Fitting a nanobody to a bacterial oxidoreductase domain

A tyrosine near the end of a helix marks this binding site, with a short loop, a strand and a second helix close by. The target is a bacterial pyruvate/ketoisovalerate oxidoreductase catalytic domain-containing protein, and the binder is a 124-residue nanobody. All structures and outcomes here come from computational prediction, not measurement.

Target sequence: MTRTELTIAGVGGQGSILAGTVLGSAAVTYDGKYAVQTQAYSSELRGGYAATWVVVSDEPVVFPRVTRPDILMAQAQDSINRFSHTLKPDGILIVDSDMVPTPPDNIGHIFRIPATSIARNRLKAPVTANIIMLGALCRVRRVVSREALEKAIVDAVSKEQEQLNLDAFNLGFEAVREPMD

Starting nanobody: EVQLVESGGGVVQPGGSLRLSCAASGFTDRIIIMYWYRQAAGIERELIASITRIDSTKYVDSVKGRFTISRDNSENTMYLQMNSLRAEDTGLYYCTAGTAIHEGGTTKRLTDYWGQGTLVTVSS

Predicted complex (target, then binder):
């Protein structure tokens, strides 16, 4: 499969859009692929929705629009309510199980990652939940290489936060026991 | 603009070795992946090897174990070490570079650049 469509979504402050930006940059800069990203968020204060749509491809992207994502990565229940119906019938759902109390029961490929608990309790850094989710994504389906994602994470964070975010990525990766690939 | 200049082609006997070089100049900071292609007479160009910024390499099956792609970041130069050469390796070898730019918080793939090619002839 040469093209993967992803929706990455959450609420404001969860870093869903940054996660998509890191994914797209990893794909292009370090794996030599093509990527296109679009995004939207509500104008409400913190707590409004944030979503990003990413296309990753081995070929130039002719259709940049995500219509039926192959993968939905959701950091909040609101994201499930908004986007779960857009997922392909055989698509993959990855959720932060701590922030999605009512996951859909009609998705055949669902991965529940306690990303918020890992970020809060293991790393003492709740802000890293989005990177934990990226680690899980990398393990579930190798859209981009692990090394490419690690390099893109380093590019995206301050030098002081590099190791924290790489640890977050690794914990997310290890939280997945049975990948799709 | 990126410019690519191949060198190192020549005539070699079967079983011999040859090392190709590709020197890049211009906006080399934009290069995110480099490739070697080859083209034999009457045949479509074939991608044979690639190398990314993180030194991840890929090869077509017909050259695996015989060819090695590498690069020297300080020299903006990519290499193709070709060992155990065969008659079917004869062709015009092209260096190419994929480029990208970071703009507005996102990374966009740009056009690829091509060298003019260097001829490799494997014959008795």
């Amino acid at each position: 499969m040469t093209r993967t469509e992803l929706t990455i979504a959450g609420v404001g402050g969860q870093g869903s859009i940054l996660a998509g930006t890191v994914l797209g940059s990893a794909a292009v800069t370090y794996d030599g692929k093509y990527a296109v990203q679009t995004q939207a968020y509500s104008s409400e204060l913190r707590g409004g929705y944030a979503a990003t749509w990413v296309v990753v491809s081995d070929e130039p992207v002719v259709f940049p629009r995500v219509t039926r994502p192959d993968i939905l990565m959701a950091q909040a229940q609101d994201s499930i309510n908004r986007f779960s119906h857009t997922l392909k019938p055989d698509g993959i759902l990855i959720v932060d199980s701590d922030m999605v109390p009512t996951p859909p029961d009609n998705i055949g490929h669902i991965f529940r990652i306690p990303a918020t608990s890992i970020a809060r309790n293991r790393l003492k850094a709740p802000v890293t939940a989005n990177i934990i989710m990226l680690g899980a994504l990398c393990r579930v389906r190798r859209v981009v290489s692990r090394e490419a994602l690690e390099k893109a994470i380093v590019d995206a964070v301050s030098k002081e936060q590099e190791q924290l975010n790489l640890d977050a990525f690794n914990l997310g990766f290890e939280a997945v026991r049975e990948p799709m690939d | 603009e990126v410019q690519l200049v191949e060198s190192g082609g020549g005539v070699v006997q079967p079983g011999g070795s040859l090392r190709l070089s590709c020197a890049a100049s211009g906006f080399t900071d934009r290069i995110i992946i480099m490739y070697w292609y080859r083209q034999a007479a009457g045949i479509e160009r074939e991608l044979i090897a690639s190398i990314t910024r993180i030194d991840s390499t890929k090869y077509v099956d017909s050259v695996k174990g015989r060819f090695t792609i590498s690069r020297d970041n300080s020299e903006n130069t990519m290499y193709l070490q070709m060992n155990s050469l065969r008659a079917e390796d004869t062709g015009l070898y092209y260096c190419t570079a994929g480029t990208a730019i970071h703009e507005g918080g996102t990374t966009k793939r740009l056009t690829d650049y091509w060298g003019q090619g260097t001829l490799v002839t494997v014959s008795s």

Numbering is sequential along each chain, not by an antibody scheme. Substitutions lie in the nanobody's binding loops, CDR1 to CDR3. Each mutant is built on and compared with the working design, the best so far.

Mutant 1. The binder's Thr52 (CDR2) rests against target Asp31, while its Arg109 (CDR3) hydrogen-bonds to the target's Gly32 backbone and lies against Tyr34. What do T52H and R109I do?

Result: Predicted binding is greatly reduced, with no reliable placement on the target. Isoleucine's side chain cannot donate arginine's hydrogen bond, and histidine may fit poorly; either could be responsible.

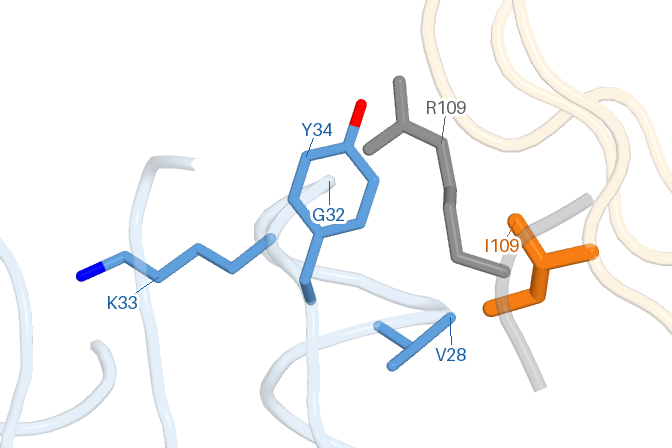
R109I near target Gly32 and Tyr34, with the old side chain gray, the new one orange and target residues blue. The close-ups each come from a single predicted structure, whose polar contacts are dashed; the discussion ignores those that don't recur across predictions.

Mutant 2. Binder Ile32 (CDR1) touches target Thr29 and Gly32. How does I32F fare alongside R109S, at the arginine beside target Tyr34?

Result: It ranks far worse, and its docking is uncertain. Serine probably lacks arginine's reach, while phenylalanine may crowd the helix end.

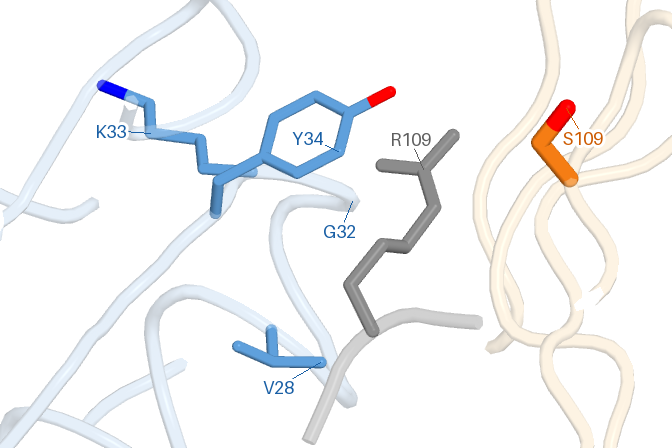
R109S beside target Val28, Gly32, Lys33 and Tyr34.

Mutant 3. Binder Ile54 (CDR2) spans two target helices, touching Tyr30, Glu147 and Lys151. What follows from I54L with T52E, next to target Asp31?

Result: The modelled interaction gets much weaker, leaving no dependable complex. Glutamate may be repelled by the aspartate, and leucine's different branching could spoil the fit.

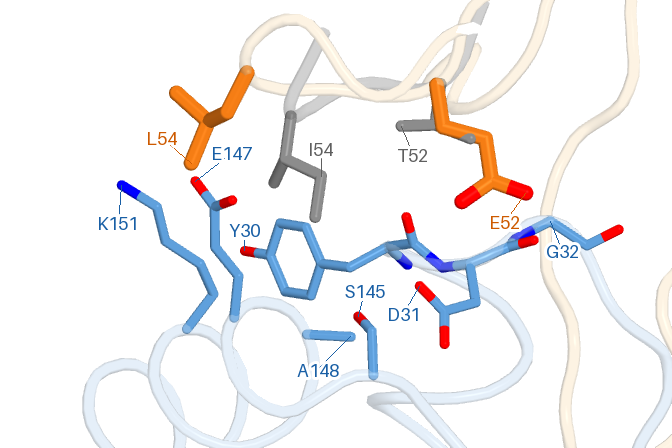
I54L and T52E with target Tyr30, Asp31, Glu147 and Lys151.

Mutant 4. The binder's Arg53 (CDR2) lies against target Thr29 and Tyr30, and its Ala100 (CDR3) grazes target Val28. What about R53L with A100Y?

Result: This is a far poorer predicted binder, without a trustworthy orientation. Tyrosine may need more room than alanine leaves, or leucine may be too short to replace arginine.

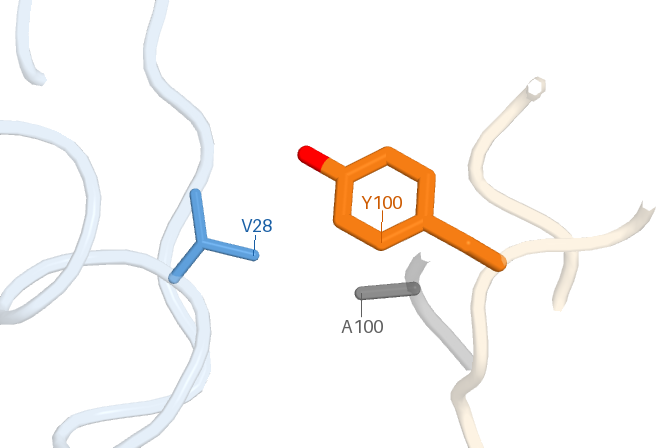
A100Y beside target Val28.

Mutant 5. T52N changes the neighbour of target Asp31, and R109L replaces the arginine bonded to target Gly32. How does the pair rank?

Result: Far worse, with no convincing binding mode. Leucine offers hydrocarbon surface but no side-chain hydrogen bond, a plausible cost, though its effect is not isolated.

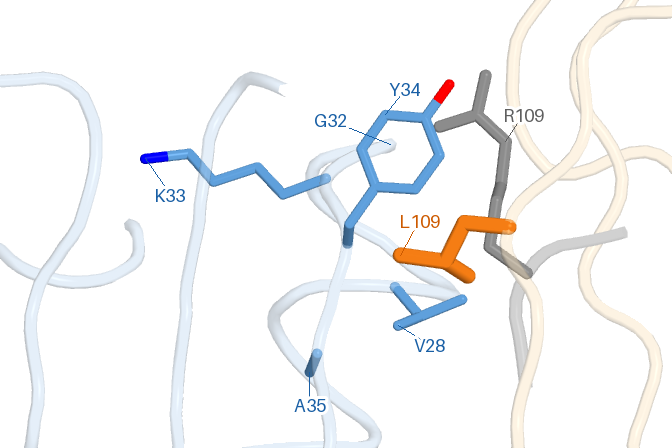
R109L with target Val28 and Gly32 through Ala35.

Mutant 6. I32V trims the side chain touching target Thr29 and Gly32, and D112E lengthens a CDR3 aspartate that brushes target Tyr34. What happens?

Result: Predicted binding is sharply reduced, and the nanobody's position becomes uncertain. The contacts do not explain so large an effect from such conservative substitutions.

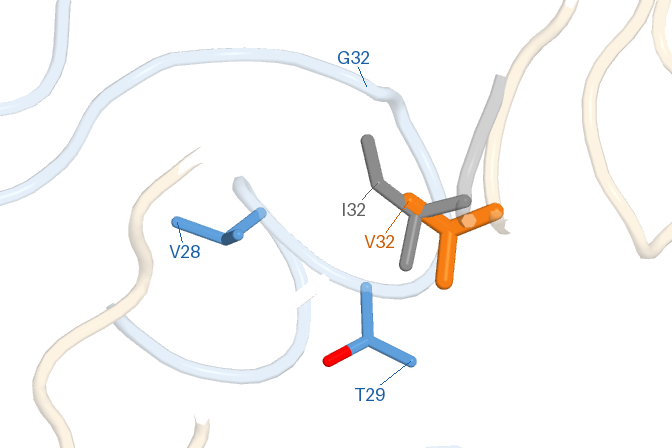
I32V near target Val28, Thr29 and Gly32.

Mutant 7. Y35T removes a CDR1 ring that just reaches target Gly32, and I54V shortens the residue against target Tyr30, Glu147 and Lys151. What is the effect?

Result: The mutant ranks far worse and cannot be placed reliably. Valine may span the helices less well, or the lost ring may have supported the binder's loops.

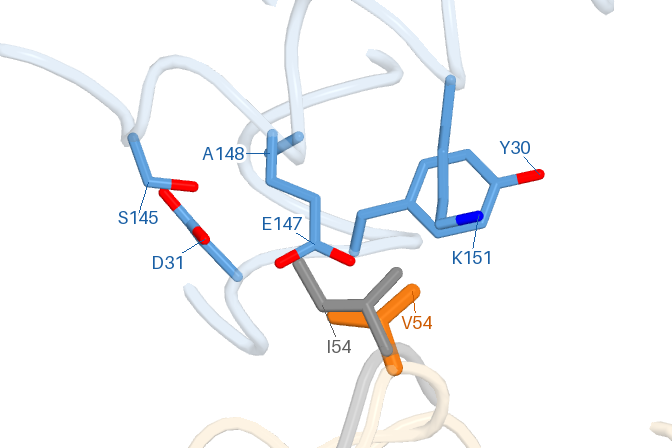
I54V with target Tyr30, Glu147, Ala148 and Lys151.

Mutant 8. The binder's Asp29 (CDR1) has no consistent target partner, and its Thr106 (CDR3) skims target Gln37. What do D29S and T106I do?

Result: Predicted binding is improved, and both substitutions enter the working design. In the binder, Ser29 still has no regular partner, Ile106 still only skims target Gln37, and Arg53 loses contact with target Tyr30. These contacts leave the gain unexplained.

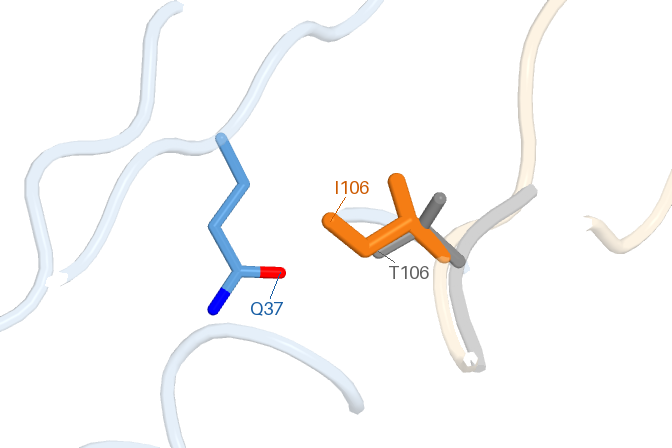
T106I beside target Gln37.

Mutant 9. Binder Ile32 now leans on target Thr29, while binder His102 (CDR3) makes no lasting contact. How does I32V fare with H102K?

Result: It ranks better, and both are carried forward. Binder Val32 keeps the Thr29 contact, binder Ile106 settles against target Gln37, and binder Thr107 loses its hydrogen bond to target Ser25. Neither substitution can be credited alone, but valine's acceptance here casts suspicion on D112E in mutant 6, albeit in a different background.

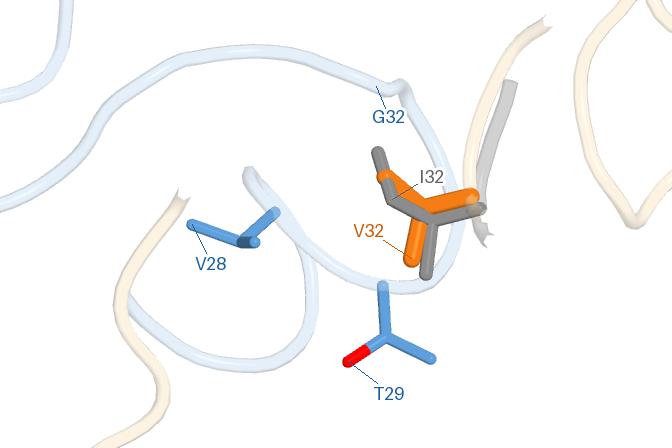
I32V with target Val28, Thr29 and Gly32.

Mutant 10. Binder Thr52 now hydrogen-bonds to the target's Tyr30 backbone as well as touching Asp31. Binder Gly105 (CDR3) grazes target Thr21. What comes of T52S with G105I?

Result: The modelled interaction gets much weaker, and the nanobody shifts. Its Ser52 keeps the hydrogen bond but loses the Asp31 contact, while its Ile105 presses on Thr21. Threonine's methyl group may matter, or bulk in place of glycine may displace the loop despite adding a contact.

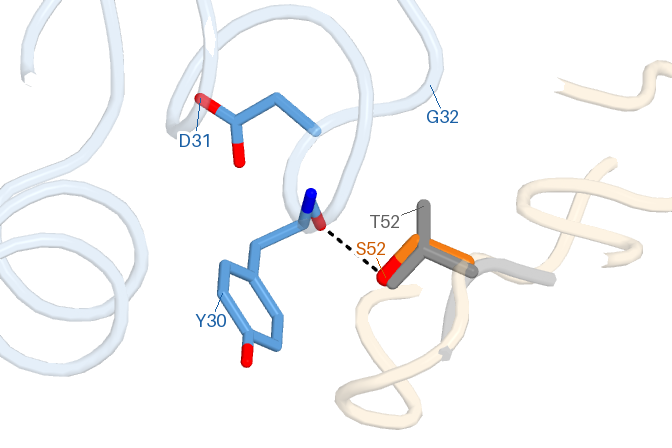
T52S beside target Tyr30, Asp31 and Gly32.

Mutant 11. The binder's Val32 and Arg53 both rest on target Thr29. What if they become serines, through V32S and R53S?

Result: The mutant is a much poorer predicted binder, with no credible docking. Small polar side chains probably leave this part of the helix poorly covered.

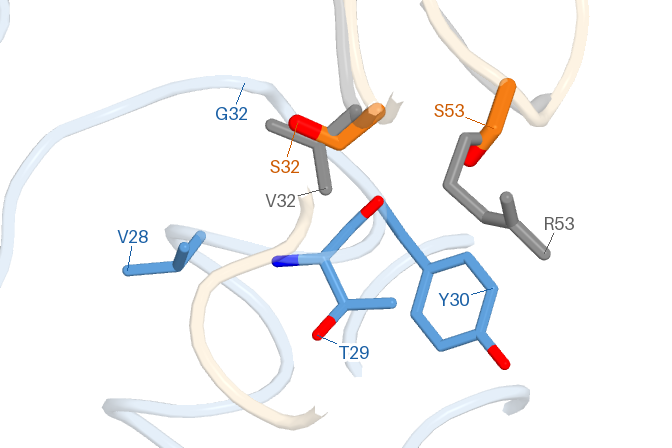
V32S and R53S near target Thr29 and Tyr30.

Mutant 12. I54Q puts an amide where isoleucine meets target Tyr30, Glu147 and Lys151, and D112S removes the charge brushing target Tyr34. Where does this rank?

Result: Far below the working design, with its placement unresolved. Glutamine may suit the ring and the hydrocarbon stems of those target side chains less well, although losing the aspartate could also contribute.

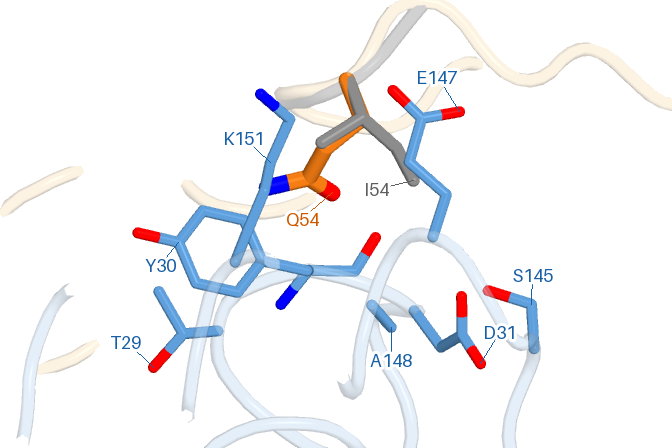
I54Q with target Tyr30, Glu147 and Lys151.

Mutant 13. In the binder's CDR3, Thr107 sits against target Ser25 and Val28, while Thr111 has no persistent contact. What do T107P and T111P do?

Result: The modelled interaction gets stronger, and both prolines join the working design. Binder Pro107 keeps threonine's partners, binder Ile106 gains target Gly24 and Ala35, and binder Ile54 gains target Ala148. Proline restricts the backbone, so one or both may hold CDR3 in a shape that seats more closely.

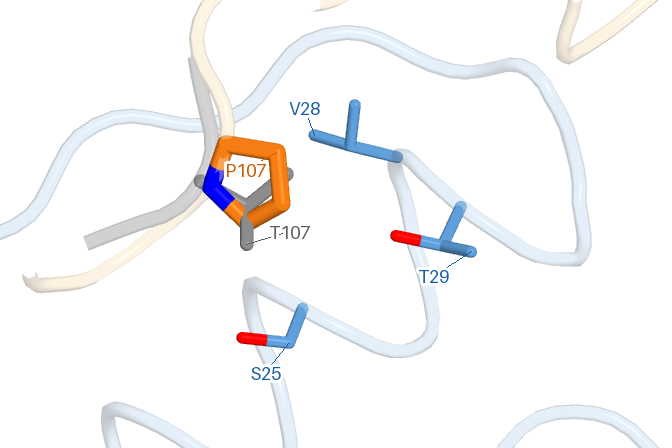
T107P beside target Ser25, Val28 and Thr29.

Mutant 14. P107T restores threonine at the position touching target Ser25 and Val28, and L110G removes a CDR3 side chain with no regular target partner. What follows?

Result: Predicted binding is greatly reduced. The nanobody moves, its Thr107 has no stable contact, and the packing against target Gly24, Ala35 and Ala148 disappears. Removing a proline while adding a glycine may make the loop too flexible.

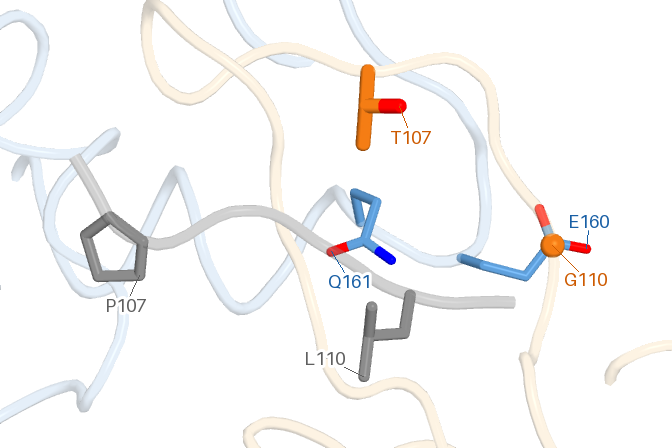
P107T and L110G with target Glu160 and Gln161, the old binder overlaid on the mutant's pose.

Mutant 15. Binder Gly105 lightly touches target Thr21 and Ser25, as binder Asp112 does target Tyr34. How do G105S and D112W fare?

Result: They rank far worse, giving no reliable complex. Such faint contacts explain little; the glycine or aspartate may instead help shape CDR3.

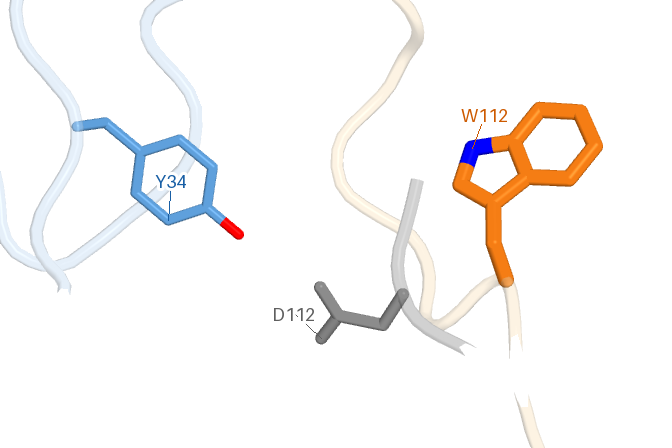
D112W beside target Tyr34.

Mutant 16. Binder Thr52 engages the target's Tyr30 backbone and Asp31, and binder Pro107 meets target Ser25 and Val28. What does T52N with P107T do?

Result: Predicted binding is reduced. Both new residues keep those contacts, but the packing on target Gly24, Ala35 and Ala148 is lost again, suggesting that Pro107 helps seat the binder. The milder decline also hints that R109L did much of the damage in mutant 5, though the backgrounds differ.

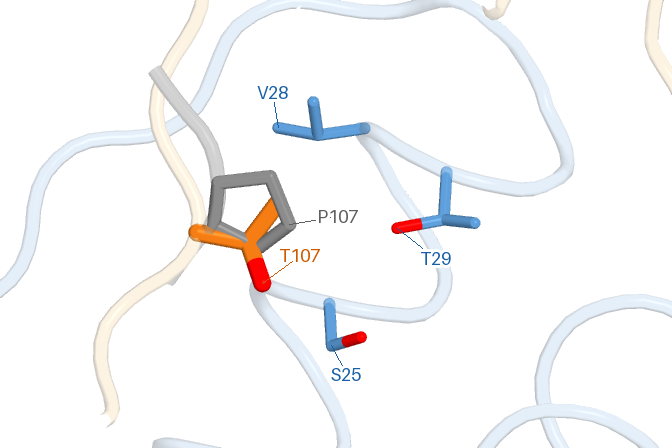
P107T near target Ser25, Val28 and Thr29.

The best design overall is mutant 13, carrying D29S, I32V, H102K, T106I, T107P and T111P. It ranks far better than the start, and its interface is predicted with confidence.

Final sequence: EVQLVESGGGVVQPGGSLRLSCAASGFTSRIVIMYWYRQAAGIERELIASITRIDSTKYVDSVKGRFTISRDNSENTMYLQMNSLRAEDTGLYYCTAGTAIKEGGIPKRLPDYWGQGTLVTVSS

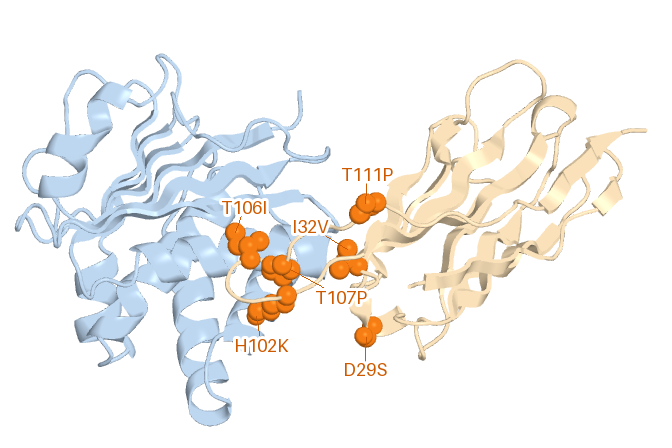
The final complex, target pale blue and binder pale orange, with side chains that differ from the start as orange spheres.

Around the target's helix end, the predictions favor compact hydrophobic side chains: binder Val32 on Thr29, Ile33 on Gly32, and Ile54 among Tyr30, Glu147, Ala148 and Lys151. Beside them, the binder's Thr52 bonds to the target's Tyr30 backbone and touches Asp31, while its long Arg53 lies against Tyr30 in the final model.

In CDR3, they favor hydrophobic Ile106 against target Gly24, Ala35 and Gln37, and rigid Pro107 against target Ser25 and Val28. Binder Arg109 supplies reach and hydrogen bonds, resting on target Val28 and Tyr34 and bonding to Tyr34 and the Gly32 and Lys33 backbones.

Because substitutions come in pairs, individual preferences remain inferences. On that evidence, the predictions favor keeping the binder's Thr52, Arg53, Ile54 and Arg109, and avoiding a ring or a small polar residue at 32, extra bulk at 100 or 105, replacement of Asp112, and a looser CDR3.